A histidine on one of the target's helices stands out at this site, met in the starting model by a tryptophan, an isoleucine and an aspartate of the binder. The target is a bacterial Phage-Barnase-EndoU-ColicinE5/D-RelE like nuclease 2 domain-containing protein, and the binder is a 94-residue miniprotein. Nothing here has been made or tested: the structures and the effects on binding are all predictions.

Target sequence: MGAKRGAGAFVEIGVNRQLPSSRWYIEGDMKLATDYRGVSIRITYERLAHIIEHPELSDMEPAIMETLNNPEEVRRSQSDDKAFLYYRFLRATPAGDKYLCAVVKEGGVDAFLLTAYLTDKIKKSEMVWKKK

Starting binder: NGLRVVIWPIGLLPKKYKKARKKLLELKSKMEGMNFEEIMKTLAKEIPKDVPLDIIVKSSLDKKEIMKILKKYFGDWEIFLDEDDNTFTIIIEN

Predicted structure:
């Protein structure tokens, strides 16, 4: 037999789904969300469609928008000092009670949604804002 | 137990997305059975630089080791890496 490669990977190639809202779905188009500061966060159709491809995040577009607008905490990423983690606790997700983390990148002259995921814990990185 | 990797091309219009996804599908069987570093090397070699990637990794590697590998093969790209338990969210783009 050939040399052992170590623990081999299971590899999947993701697929974009069509977004549920026809109003903003146009190829190459974008949507602006407003965050807790009143700052516009750019969201492209392709990024949001990708985010909701994660099985636990299907149907989570409204929760992502609410997390940007009304987070419980915002923290700076440890890996990228221009990335910020917006957290909001969600009940009864397909994965149970979880925080939704929406990641915003502040690049150059604007801010944009980079990704989102569910997590059990808020990162203990630098807190930049907390809801009273 | 082991390594699970899900890869998406992101931020692309439909024609370019479809082409990038087709290339990833062609690489899928080659990448299965590889370790994380071998997969990153393969992606860096085979995927065009104008194709951003979202990569979700479930692995026992630690974050430092994952970032070291990402910088080795994608160091001239913008890299986002975040960890929740043994699940890593990686966004890389040029």
């Amino acid at each position: 037999m050939g040399a052992k490669r170590g623990a081999g990977a299971f590899v999947e190639i993701g697929v974009n789904r069509q977004l549920p809202s026809s109003r903003w779905y146009i190829e190459g188009d974008m949507k602006l969300a407003t965050d807790y500061r009143g700052v516009s966060i750019r969201i492209t159709y392709e990024r949001l469609a990708h985010i909701i491809e994660h099985p636990e995040l299907s149907d989570m577009e409204p929760a992502i928008m609410e997390t940007l607008n009304n987070p419980e905490e915002v923290r700076r990423s440890q890996s990228d000092d221009k990335a910020f983690l917006y957290y909001r606790f969600l009940r009864a997700t397909p994965a149970g009670d979880k925080y939704l983390c929406a990641v915003v990148k502040e690049g150059g002259v604007d801010a944009f949604l980079l990704t989102a995921y569910l997590t059990d814990k808020i990162k203990k990185s630098e807190m930049v804002w907390k809801k009273k | 137990n082991g390594l699970r990797v899900v890869i998406w091309p992101i931020g692309l219009l439909p024609k370019k997305y479809k082409k990038a996804r087709k290339k990833l599908l062609e690489l899928k069987s080659k990448m299965e059975g590889m370790n994380f570093e071998e997969i990153m090397k393969t992606l860096a070699k085979e995927i065009p630089k104008d194709v951003p990637l979202d990569i979700i990794v479930k692995s026992s590697l630690d974050k430092k080791e994952i970032m070291k590998i990402l910088k080795k093969y994608f160091g001239d790209w913008e890299i986002f890496l975040d960890e929740d338990d043994n699940t890593f969210t990686i966004i890389i783009e040029n």

That histidine is target H50. Beside it, the binder's first strand pairs with target F10 through G14, while its third and fourth strands lie against the sheet around target L114 and Y117. Edits always name binder residues, and each design is made from the best one so far, called the parent.

The first design carries F80V. Binder F80, on the third strand, nestles among target S77, A83, L85, V103 and L114. Predicted affinity decreases relative to the parent. The model cannot place the variant with confidence. Valine is hydrophobic but probably too short to fill the space the ring occupies.

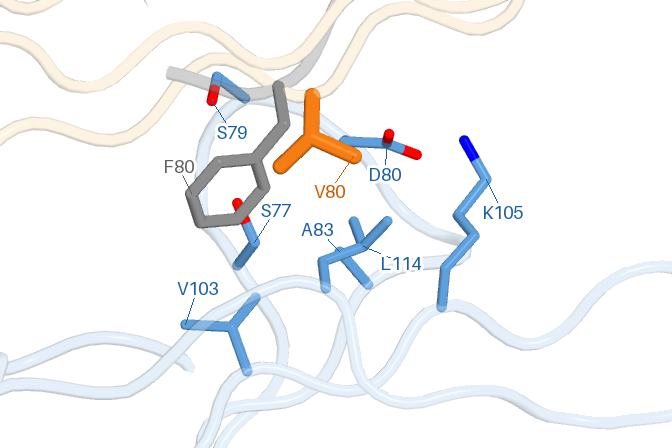
F80V near target A83, V103 and L114, with the old side chain gray, the new one orange and target residues blue. Throughout, dashed lines are the polar contacts of just the one model drawn; the discussion ignores those that don't recur across predictions.

E93K reverses a charge on the fourth strand, where the glutamate forms a salt bridge with target R47. Predicted affinity goes down, and no reliable complex emerges. A likely reason is that lysine trades attraction to the arginine for repulsion.

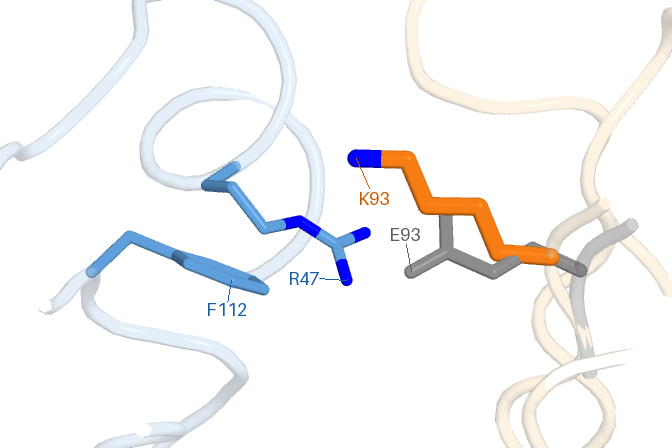
E93K beside target R47 and F112.

F80R puts arginine in place of the ring lying against target L85, V103 and L114. This binder underperforms the parent in the prediction, and its placement is uncertain. Arginine has the length valine lacks, but burying its charge among these nonpolar residues is presumably costly.

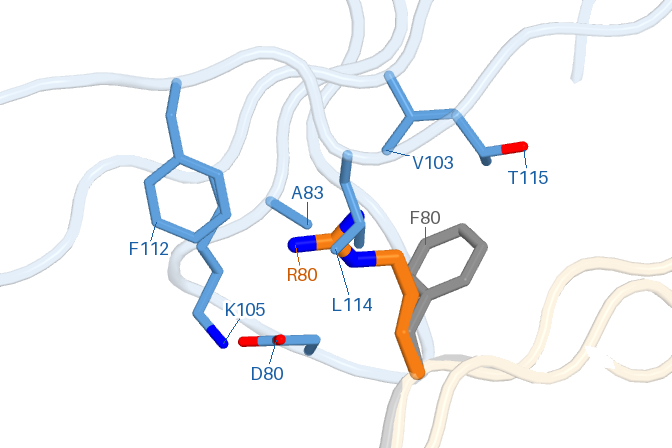
F80R laid onto the parent's pose, near target V103, K105 and L114.

L3Y changes a first-strand leucine that touches target A9 and pairs through its backbone with F10. The edit is predicted to leave binding about unchanged, so the parent stays. Tyrosine keeps both contacts and extends the pairing and packing to target G8. Elsewhere, like charges draw close, including binder E78 and target D80, which may offset any gain.

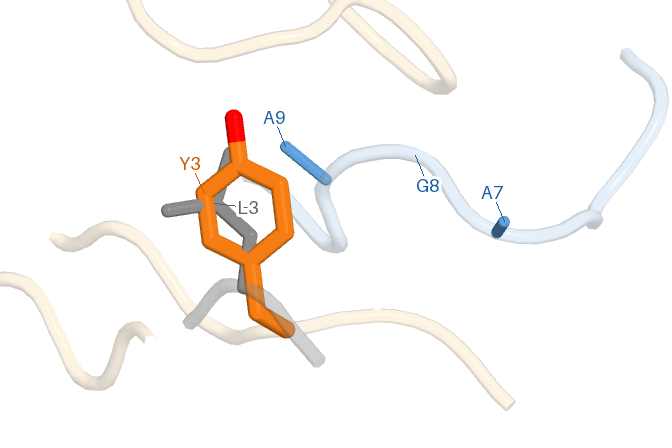
L3Y alongside target A7, G8 and A9.

Y17N removes a ring from the first helix that rests on target N16 and hydrogen bonds to its backbone. Modelled affinity is maintained, and the edit is not kept. Asparagine only grazes target E46. Binder G33 and M34 lose their pairing with target A9, while binder W8, I10 and L12 find new contacts around the target helix. The interface seems able to shift and compensate.

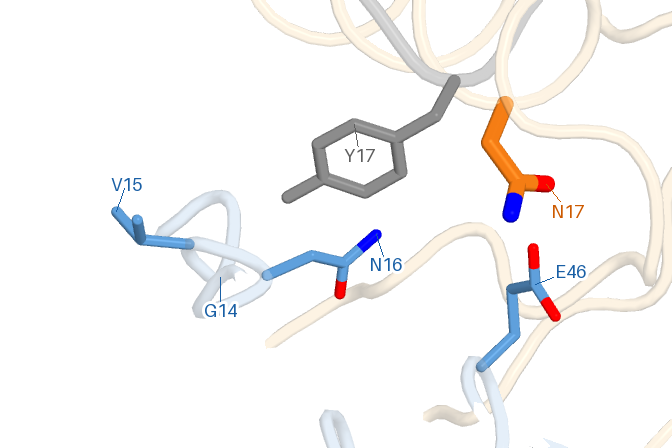
Y17N with target G14, V15, N16 and E46.

L13K/Y17M/R21L/D54Q alters a broader patch. Binder L13, in a loop, skims target E27, G28 and E46, and Y17 holds N16. On the first helix, R21 bonds to the backbone of target G14 and leans on V15, while second-strand D54 bonds to and rests against target H50. The affinity prediction drops, with no dependable pose. Losing these polar contacts together could explain it, but no edit can be blamed individually.

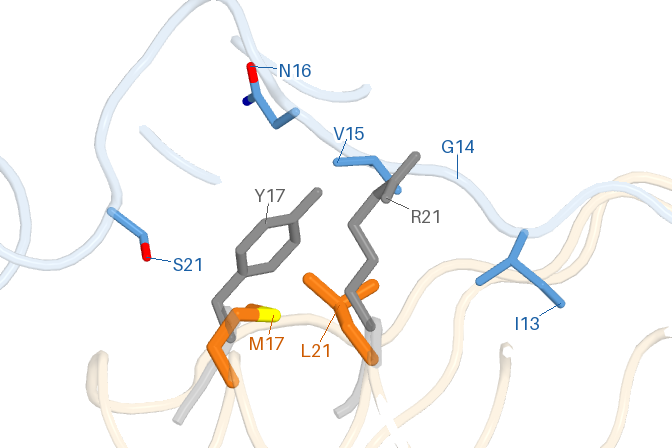
R21L and Y17M near target I13, G14, V15 and N16.

L3Q/R21V/I79M/I91R replaces the leucine beside target A9, the arginine at G14 and V15, a third-strand isoleucine that brushes target D80, and a fourth-strand isoleucine lying on L114 and T115. The variant is predicted to fall short of the parent, and its position is unresolved. I91R is a plausible cause, since it brings charge to a hydrophobic contact, but it is not tested alone.

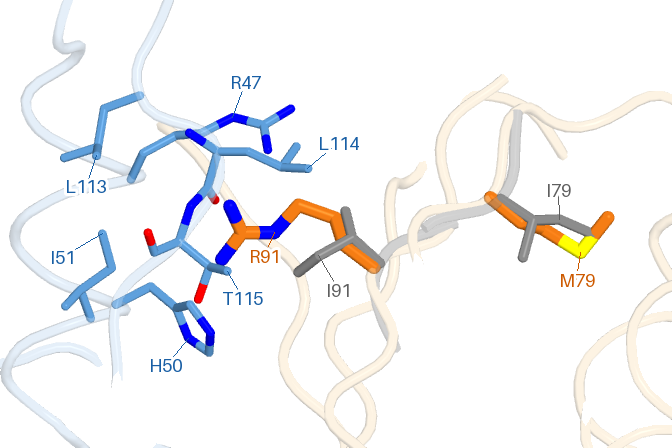
I91R and I79M laid onto the parent's pose, near target R47, H50, L114 and T115.

R21E reverses the charge of the residue that bonds to target G14 and contacts V15. Against the parent, it is expected to give an equivalent binder, and it is set aside. Glutamate hardly reaches either residue, while binder G11 gains a backbone hydrogen bond to target E46 and binder Y17 meets L19. The arginine appears dispensable, so its loss alone is unlikely to explain the two preceding designs.

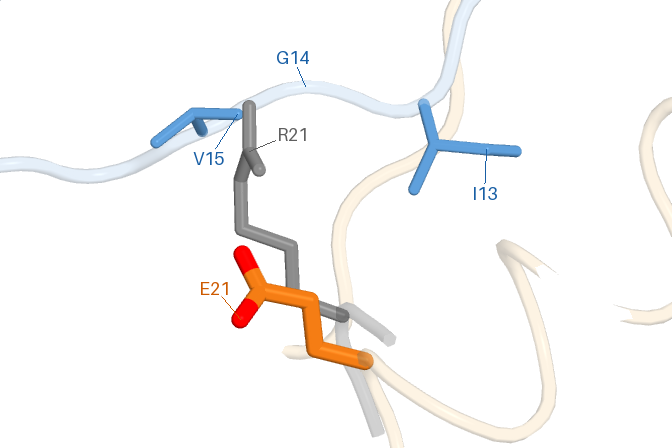
R21E facing target I13, G14 and V15.

F80D places a small acid where the ring sits among target A83, L85, V103 and L114. Computed affinity decreases, and the model settles on no trustworthy arrangement. Aspartate probably both underfills the pocket and pays to bury a charge, with target D80 nearby. Together with valine and arginine, it suggests a need for bulk and nonpolar character at once.

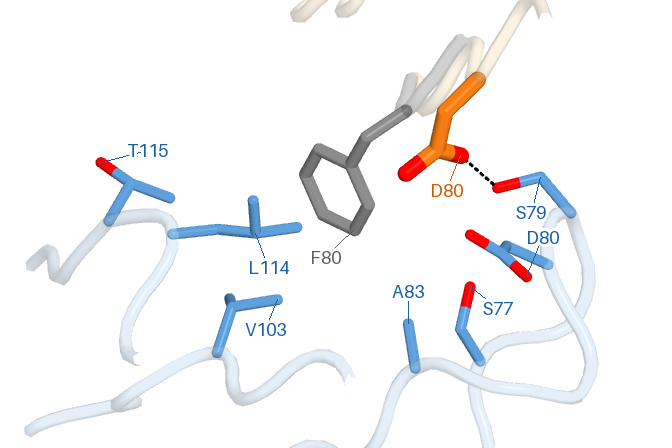
F80D among target D80, A83, V103 and L114.

I7A/L13F/L25T/D82S reaches both sides of the interface. Binder I7 pairs with target E12 and G14 and, like helical L25, presses on I13. Binder L13 makes only glancing contacts, while third-strand D82 bonds to target Y117 and forms a salt bridge with K123. Predicted affinity falls sharply, and no credible pose remains. Thinning the cover over I13 while removing the salt bridge may be responsible, though the effects cannot be separated.

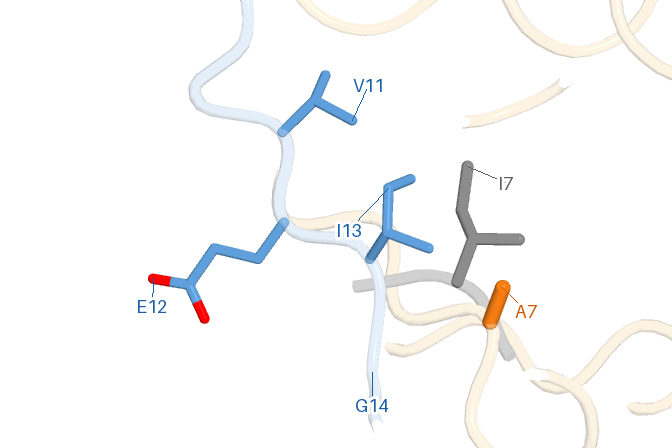
I7A laid onto the parent's pose, beside target V11, E12, I13 and G14.

E32D shortens a loop glutamate that lies against target V11. This binder performs like the parent in the prediction and is not carried forward. Aspartate hydrogen bonds to the V11 backbone, while binder Y17 loses its bond to target N16. Either acid seems to suit this edge of the target strand.

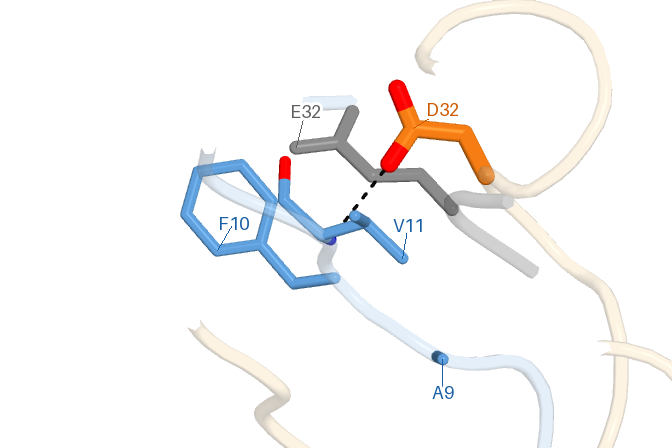
E32D next to target A9, F10 and V11.

L13K/R21Y/L81M/T89V again changes the loosely engaged L13 and the arginine at target G14 and V15. It also replaces third-strand L81, whose backbone bonds to target S79, and fourth-strand T89, which just reaches Y117. The combination is predicted to make a better binder and becomes the parent. Binder Y21 lies across target I13 and V15, V89 settles against Y117, M81 keeps the backbone bond, and K13 has no steady partner. Added nonpolar packing is a reasonable explanation, but the credit belongs to the set.

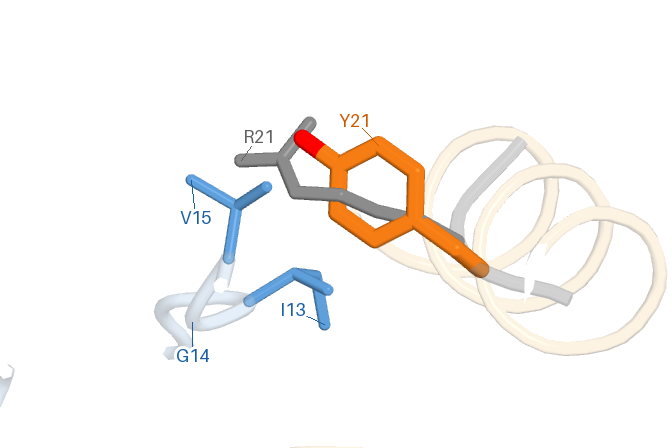
R21Y over target I13, G14 and V15.

V6T adds a hydroxyl to the first strand, where valine rests against target E12. Predicted affinity increases, and the edit is kept. Threonine retains the packing and hydrogen bonds to E12. It likely suits the position because it keeps valine's branched, strand-favoring shape while offering the carboxylate a partner. Binder E32 also gains a bond to the backbone of target V11.

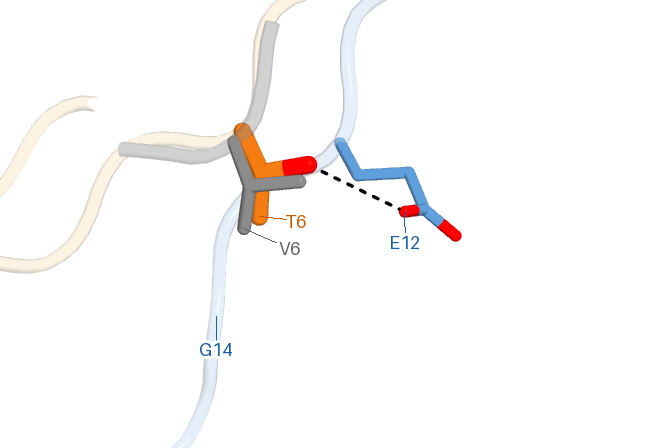
V6T beside target E12 and G14.

E32L replaces the glutamate that now both touches target V11 and bonds to its backbone. The affinity prediction moves down, so the V6T parent stays. Leucine packs against target F10 and V11 but cannot make the hydrogen bond, and binder I7 loses its packing on target I13. Since aspartate is tolerated in the earlier parent, a polar group probably matters more here than extra hydrophobic surface.

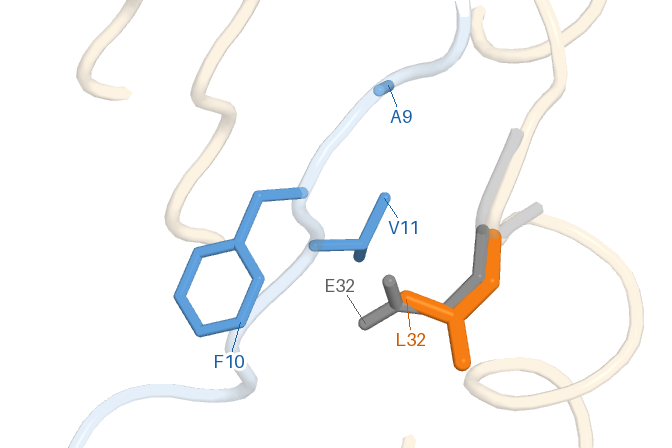
E32L against target A9, F10 and V11.

N1Q lengthens the binder's first residue, which has no stable contact with the target. The variant is predicted to outperform the parent and replaces it. Glutamine only brushes target A7, too little to explain the gain. Farther away, binder W8 meets target V15, binder G11 bonds to E46, and binder E93 switches its salt bridge from R47 to K105.

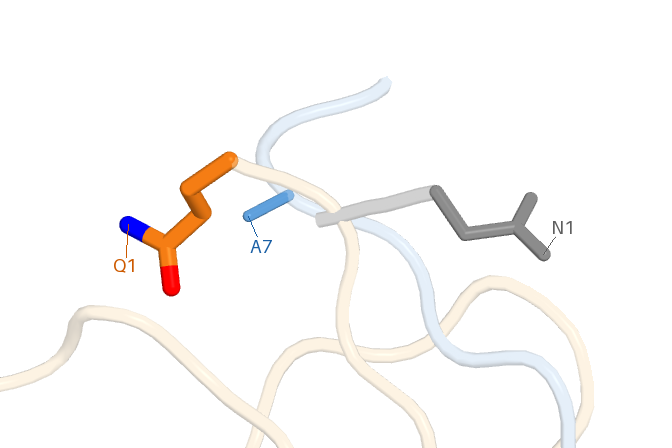
N1Q near target A7, with the old binder laid onto the new pose.

E83A trims a third-strand glutamate that, in this parent, holds target K123 through both a backbone hydrogen bond and a salt bridge. The edit is predicted to leave a poorer binder and is dropped. Alanine preserves the backbone bond, which points to the lost charge pair as the cause.

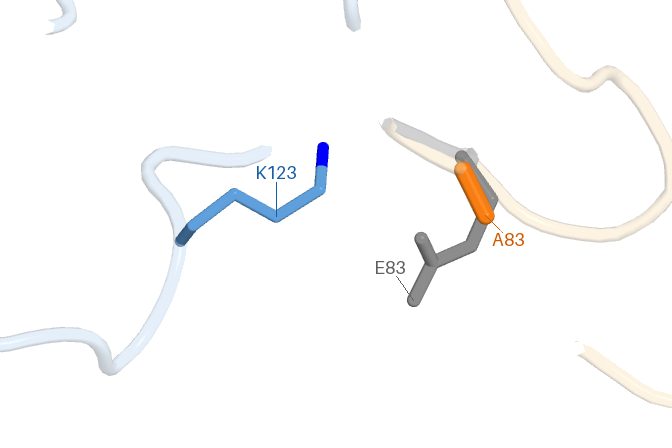
E83A beside target K123.

The best design overall carries N1Q/V6T/L13K/R21Y/L81M/T89V. It is predicted to bind far better than the start, with a confidently modelled interface in which binder K13 now forms a salt bridge with target E27.

Final binder: QGLRVTIWPIGLKPKKYKKAYKKLLELKSKMEGMNFEEIMKTLAKEIPKDVPLDIIVKSSLDKKEIMKILKKYFGDWEIFMDEDDNTFVIIIEN

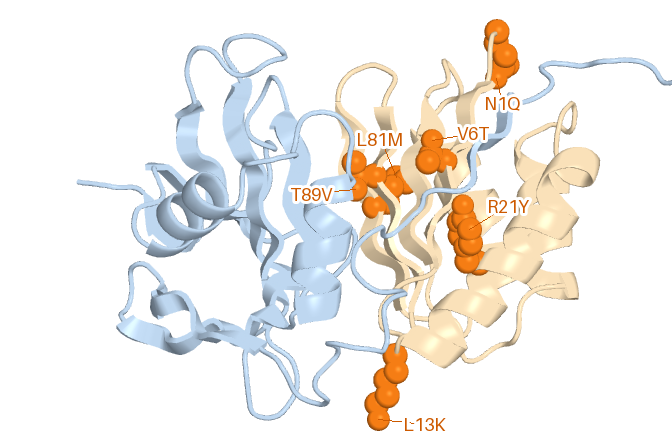
The whole final complex, with the target pale blue, the binder pale orange and side chains that differ from the start as orange spheres.

The predictions favor a binder that pairs with target F10 through G14 while filling the pocket at L85, V103 and L114. Binder position 80 wants a large nonpolar side chain, with phenylalanine preferred over the smaller and charged residues tried. Along the paired strand, threonine at 6 suits target E12, and an acid at 32 suits the V11 backbone better than leucine. Acids at binder 83 and 93 are favored opposite target K123 and R47 or K105, so removing the former charge or reversing the latter is best avoided.

The best model also covers target I13 with binder I7, Y21, L24 and L25, sets V89 and I91 against target Y117 and L114, holds Y117 and K123 with D82, and surrounds H50 with W8, I10 and D54. These are worth preserving, though their individual contributions are not isolated. Binder positions 3, 17 and 21 each tolerate a single substitution in the starting design, and glutamine at 1 is favored for reasons its contacts leave unclear.